The target was a PsbP C-terminal domain-containing protein from rosids.

Target sequence: MVILQRYTDSMAGFTLLRPSSWIQVDKAGATVLFEEPNNGINNVGVVVNPVRLTSLGEFGSPEFVADKLIQAEKRKESTKEVEVIGVAERSGQGGLQVYEVEYKVDSTRGGMKRIFSAAFVASRKLYLLNIAHSDKPESPLDAQTRAMLEEVLHSFDYAPTT

Starting minibinder: EEEIIDFLEIYLDDGGSFYIRPSGDSSDELQERIIEAFLDALENGDDFDEIFKALDIDDDDDASDQFHQKFSLWLQILYFDIEKLEEEQ

Backbone model:
């Protein structure tokens, strides 16, 4: 059974739940990245970058942002197919707009994967969460694991610095 | 025009870029290429797809692969911000 624990980066200004058993690694310029031991295709990561936006809605709707993420995925040479599963918006701390996107990728590298992404803008920074997990026909993402990953996804929020 | 260059240097220099592409660019080389691609696109009236092609971003590392689309989204927002600056002139 996977146990979740809260991770808060008070300097960068975000918080999320993450699997206690996954290993924190320093890769790809990610602000934080947690990988399943010996199976790094299953991971949770956050990147934080400066922007001029004061809210994500200034850039576009949840569907517009989802389309931008999907098109970027399709540009990759390894991508055979991308299927959008869901697009949603929720409220974070203080009514913050948080966009959530779920999609499947069929990749020549690593096979079929399920991706959960979330984004928000706060304090002129873009916060992006990406959750990736294998989802192959012979070993599909099971309901218990999916529920755990959704809990991680929904926990992603702004944690203002003081 | 100088305002746009200043904008790009501030945001790219303050650590908003991803690190080295797996195929060889250093962080400084990537930043320089991003600035050149944006300036060329603004001068020629190109859209974002031409900017992204000019950057020639590779996806041959699992970690870089995981954040490739996030980097692309950030660049699109930078381009959107630059277009707004241009309209204000």

Every structure and every effect on binding described here was computed rather than measured.

The first step was Q76W, and next to the baseline this variant was predicted to bind equally well. Gln76, on the binder's fourth helix, had rested against the target's Lys68. Tryptophan kept that contact and reached the target's Phe59 too, while the binder's Trp74 stopped packing against the target's Pro50. The site had room for a large ring but apparently gained little from it, so Gln76 stayed.

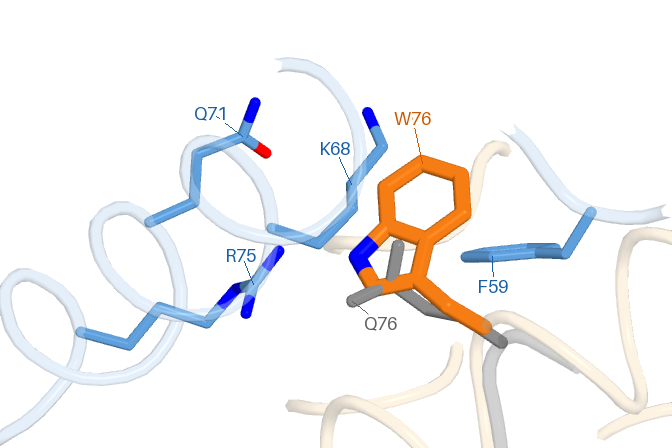
Q76W beside the target's Phe59, Lys68, Gln71 and Arg75, with the old side chain in gray, the new one in orange and target residues in blue. Only one of the repeated predictions is pictured each time, with dashes for its possible hydrogen bonds; the text goes by what most predictions agree on, which may be fewer bonds.

In this binder, K70P boosted predicted binding. Lys70, also on the fourth helix, had lain against the target's Leu69, Leu128 and Asn130 and hydrogen-bonded to its Ser117 and Asn130. Proline gave up those bonds and sat against the target's Val47 and Leu128. A compact nonpolar ring plausibly suited this greasy patch of strand better than a charge that is costly to bury. The binder's loop residue Asp59 also moved from the target's Arg109 toward Glu77 and Ser78. K70P became part of the baseline.

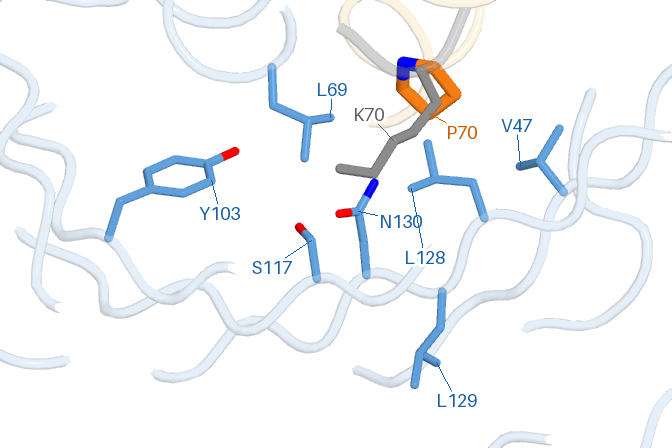
K70P among the target's Val47, Leu69, Ser117, Leu128 and Asn130.

For S72E, the model indicated unaltered binding. The binder's Ser72 had touched the target's Ala72 and hydrogen-bonded to its Arg75. Glutamate kept the alanine contact and formed a salt bridge with the arginine, but the binder's Phe48 and His68 lost their packing against that same arginine. The gain and the losses may have cancelled, and the change was not kept.

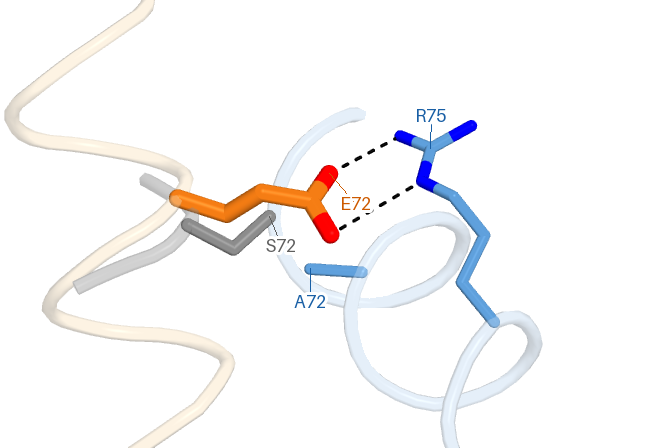
S72E with the target's Ala72 and Arg75.

Set against the baseline, D49G underperformed by a wide margin in the prediction. Asp49, on the binder's third helix, had formed a salt bridge with the target's Arg75. Glycine made no lasting contact, and the neighbouring Phe48 came away from the arginine as well. The missing charge pair was a likely cause, perhaps compounded by glycine's tendency to loosen a helix. Asp49 was retained.

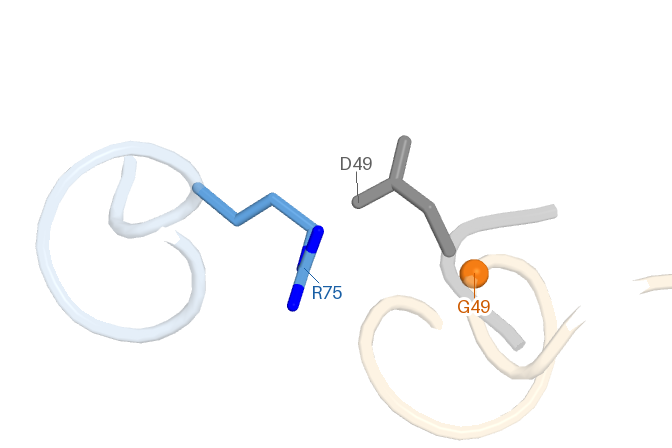
D49G and the target's Arg75.

The modelled effect of Q76N was to weaken the interaction. In the current baseline, the binder's Gln76 both touched the target's Lys68 and hydrogen-bonded to its Arg75. Asparagine, one carbon shorter, kept only the lysine contact. Tryptophan had been tolerated here, which suggested that reach mattered more than the amide group itself. The change was dropped.

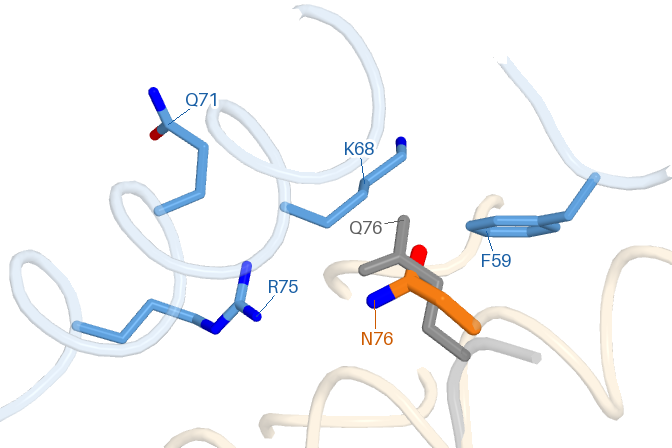
Q76N near the target's Phe59, Lys68, Gln71 and Arg75.

There was reason to expect that I77A would make binding much weaker. Ile77, on the binder's fourth helix, had nestled among the target's Val51, Leu53, Phe59 and Leu126. With alanine, the complex could not be modelled reliably, so there were no new contacts to interpret. A methyl group presumably left this hydrophobic pocket largely empty, pointing to isoleucine as an anchor. It stayed in place.

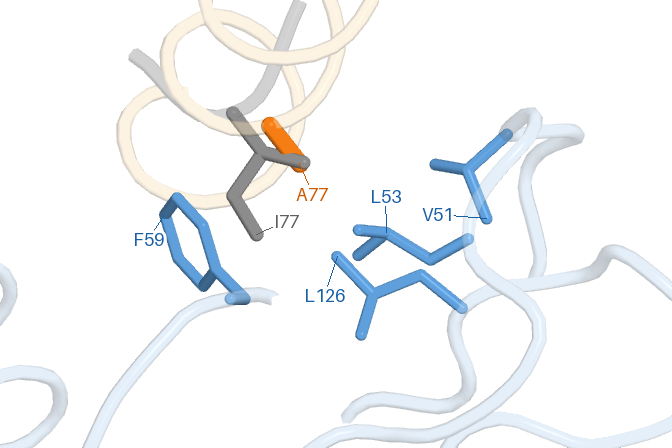
I77A with the target's Val51, Leu53, Phe59 and Leu126.

Compared with the baseline, the Q69K variant was predicted to bind worse. The binder's Gln69, on the fourth helix, had lain against the target's Leu69 and Ala72 while hydrogen-bonding to its Tyr103 and Asn130. Lysine kept those bonds and added a salt bridge to the target's Glu73, but lost the packing. Farther off, the binder's Phe7 lost touch with the target's Arg52. The new charge pair seemingly could not repay the poorer fit and the cost of stripping water from a lysine, and the change was set aside.

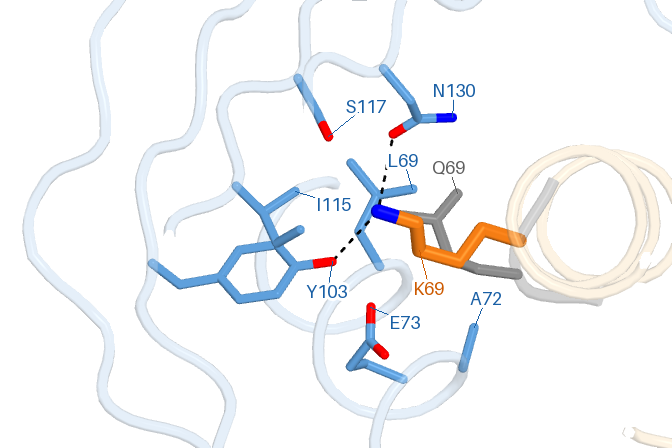
Q69K amid the target's Leu69, Ala72, Glu73, Tyr103 and Asn130.

L73I raised the binder's computed affinity. In the baseline, Leu73 of the binder's fourth helix had packed only against the target's Leu69. Isoleucine touched both Leu69 and Lys68 on that target helix. The two side chains match in size and are both nonpolar, so the benefit probably came from shape, with a branch nearer the backbone meeting the opposing helix more closely. L73I was carried forward alongside K70P.

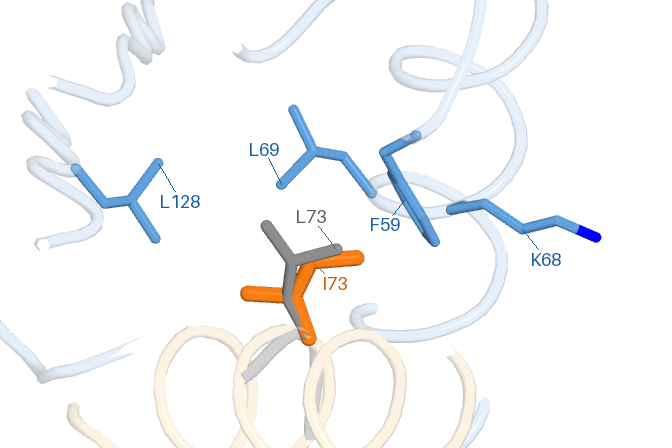
L73I beside the target's Phe59, Lys68, Leu69 and Leu128.

The model's answer for F7D was severely impaired binding. Phe7, on the binder's first helix, had leaned on the target's Arg52. Aspartate did not pair with that arginine and only grazed the target's Pro50 and Lys125. The binder shifted on the target, and its Tyr11 lost contact with Pro50 and Val51. The aromatic ring likely helped seat the first helix in a way that a small acid could not. Phe7 was kept.

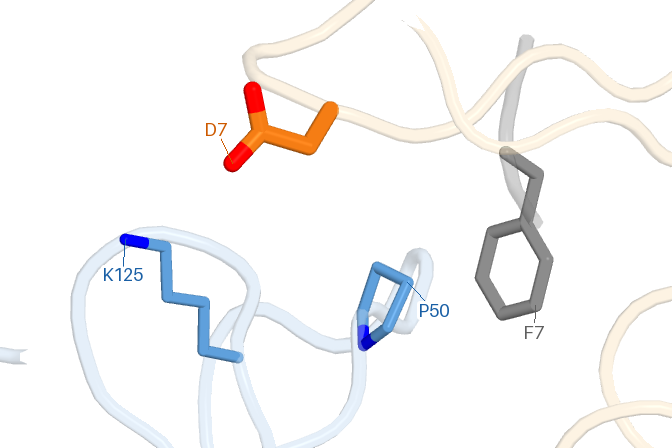
F7D with the target's Pro50 and Lys125, the old binder superimposed on the new pose.

D81S fell short of the baseline in predicted binding. Asp81, on the binder's fourth helix, had rested against the target's Arg52 and hydrogen-bonded to its backbone. Serine hardly reached that residue, and the salt bridge from the binder's Glu88 to the same arginine disappeared. A carboxylate accepts hydrogen bonds from backbone amides well, and the short hydroxyl was probably a poor substitute along this target loop. The baseline was unchanged.

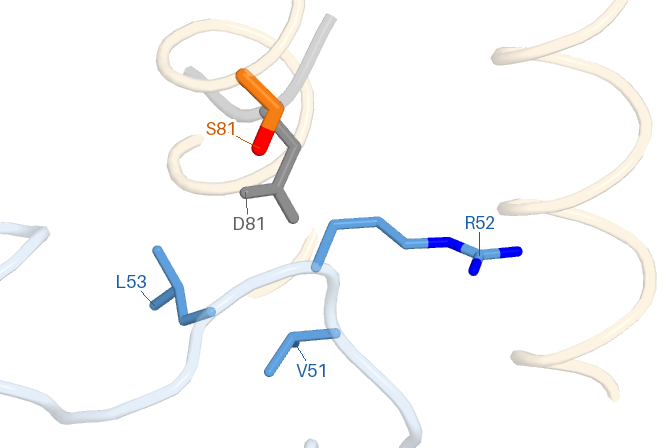
D81S next to the target's Val51, Arg52 and Leu53.

D49F was predicted to weaken the interaction greatly. Phenylalanine packed against the target's Arg75 where the binder's aspartate had made a salt bridge, and the binder's Ser72 lost its hydrogen bond to that arginine. With both glycine and a large aromatic ring faring badly, the simplest inference was that position 49 needed the negative charge, and that mere contact was not enough. The change was discarded.

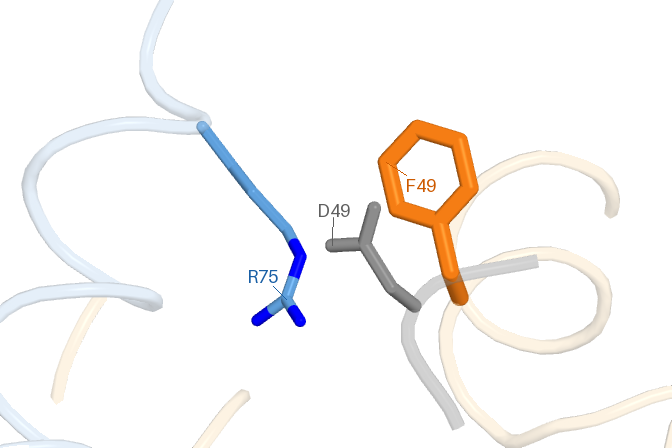
D49F and the target's Arg75.

P70N could be expected to make binding far weaker. Asparagine kept the binder proline's contacts with the target's Val47 and Leu128 and added a hydrogen bond to its Asn130, while the binder's Asp65 lost one to the target's Ser78. Those contacts alone did not explain so large a drop. Both lysine and asparagine had bonded to Asn130 and both had trailed proline, suggesting that this site favored a nonpolar side chain, proline's backbone constraint, or both. Pro70 remained.

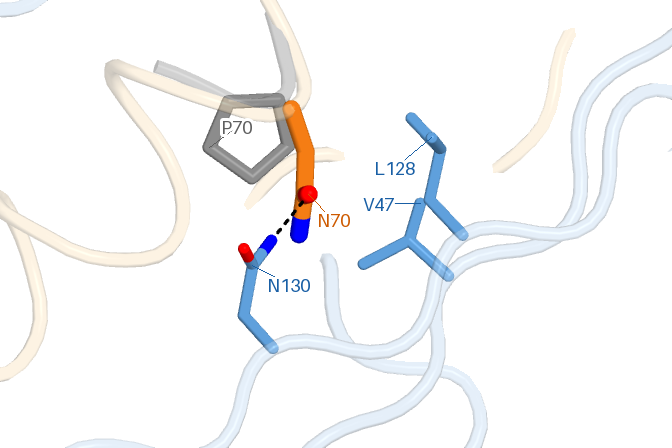
P70N with the target's Val47, Leu128 and Asn130.

Next to the baseline, the Y11A variant was predicted to bind better. Tyr11, on the binder's first helix, had packed against the target's Pro50 and Val51. Alanine merely brushed Pro50, but the binder's Phe7, one helical turn away, now reached Val51. A salt bridge between the binder's Lys84 and the target's Glu58 was lost. Removing the bulky ring may have let Phe7 settle more closely, although the contacts only partly accounted for the gain. Y11A joined the baseline.

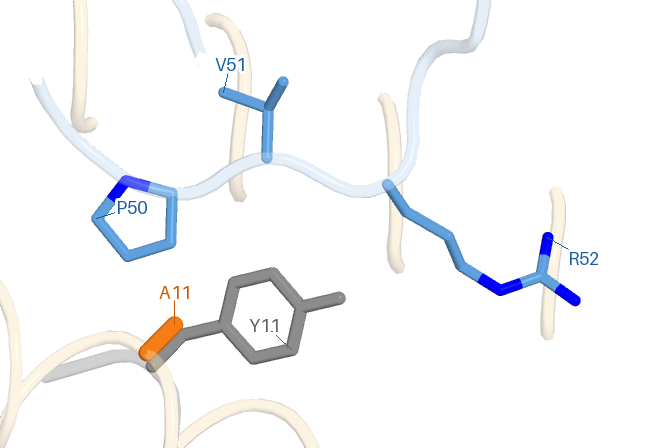
Y11A near the target's Pro50, Val51 and Arg52.

A63P reduced this binder's modelled affinity. Position 63 lay near the start of the binder's fourth helix, and neither alanine nor proline held a contact with the target. The surroundings rearranged, however. The binder's Asp62 lost its salt bridge to the target's Arg109 and its Asp65 lost the bond to Ser78, while Asp59 gained a backbone bond to Arg109 and Asp65 paired with the target's Lys113. Proline may have forced this acidic stretch into a less favorable arrangement. The change was not adopted.

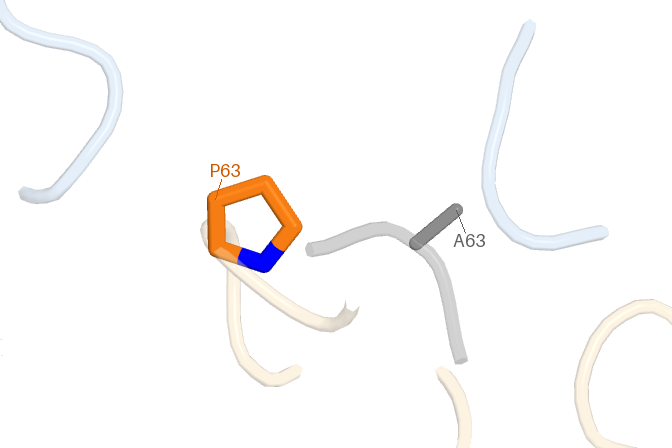
A63P, with the old binder superimposed on the new pose and no target residue near enough to be drawn.

For F71Y, the computation showed binding essentially unaltered. Although it sat on the binder's fourth helix among interface residues, Phe71 had no persistent contact with the target, and neither did tyrosine. The added hydroxyl apparently had nothing to engage or disturb at the interface, and Phe71 stayed.

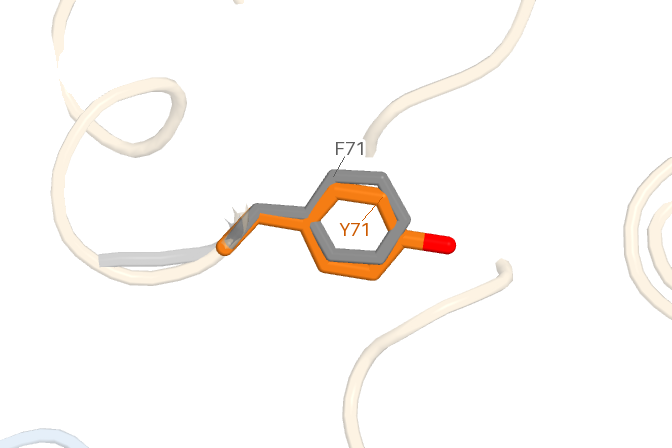
F71Y, with no target residue close enough to be shown.

Q76E roughly matched the baseline in the prediction. The binder's Gln76 was now touching only the target's Lys68. Glutamate preserved that contact and formed salt bridges with the target's Lys68 and Arg75. Such pairs at the edge of an interface compete with water, which may be why they brought no clear gain. The result also fitted the idea that reach mattered here, since glutamate is as long as glutamine. The baseline stood.

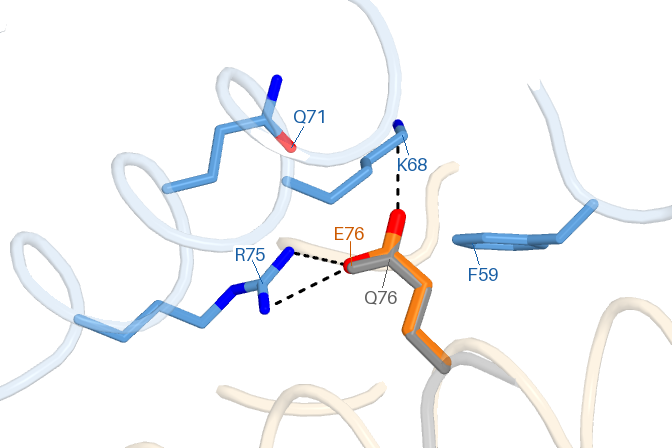
Q76E beside the target's Phe59, Lys68, Gln71 and Arg75.

The computed effect of D81Q was a weaker interaction. The binder's Asp81 had by then been hydrogen-bonding to the backbone of both Arg52 and Leu53 on the target. Glutamine packed against both residues but kept only the bond to Arg52. The binder's Phe7 left the target's Val51, and its Glu88 again lost the salt bridge to Arg52. Taken with the serine result, this suggested that the loop preferred aspartate's combination of length and charge, and Asp81 was kept.

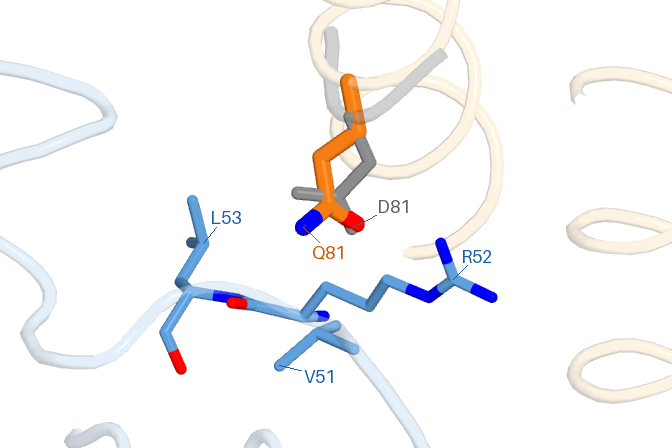
D81Q with the target's Val51, Arg52 and Leu53.

The best design overall was Y11A+K70P+L73I. It was predicted to bind far better than the starting binder, and its interface was modelled with confidence.

Final sequence: EEEIIDFLEIALDDGGSFYIRPSGDSSDELQERIIEAFLDALENGDDFDEIFKALDIDDDDDASDQFHQPFSIWLQILYFDIEKLEEEQ

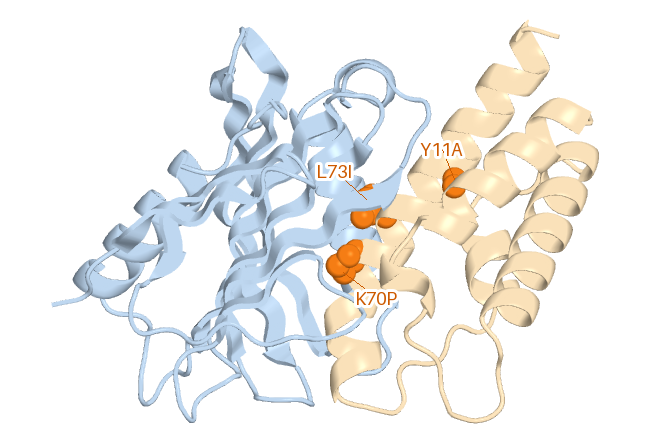
The whole final complex, with the target in pale blue, the binder in pale orange and the side chains that differ from the start as orange spheres.

The predictions favored a binder whose fourth helix laid well-fitted nonpolar side chains on the target. Ile77 filled the pocket of the target's Val51, Leu53, Phe59 and Leu126, Ile73 met its Lys68 and Leu69, and Pro70 covered its Val47 and Leu128. The binder's Phe67, Trp74 and Phe80 extended this surface but were never varied. On the first helix, the favored pairing was an aromatic Phe7 against the target's Val51 and Arg52 with a small residue at position 11.

Among the binder's polar residues, the predictions favored Asp49 for the target's Arg75, Asp81 for the backbone of its Arg52 and Leu53, and a neutral Gln69 for its Tyr103 and Asn130. Binder positions 71, 72 and 76 offered some freedom, provided that 76 was not shortened. The models argued against shrinking Ile77, removing the acid at 49 or 81, and placing aspartate at 7, proline at 63, lysine at 69 or a polar side chain at 70. None of the changes that gave the altered residue a new salt bridge or hydrogen bond improved predicted binding, whereas every gain came from a nonpolar replacement that appeared to fit the target better.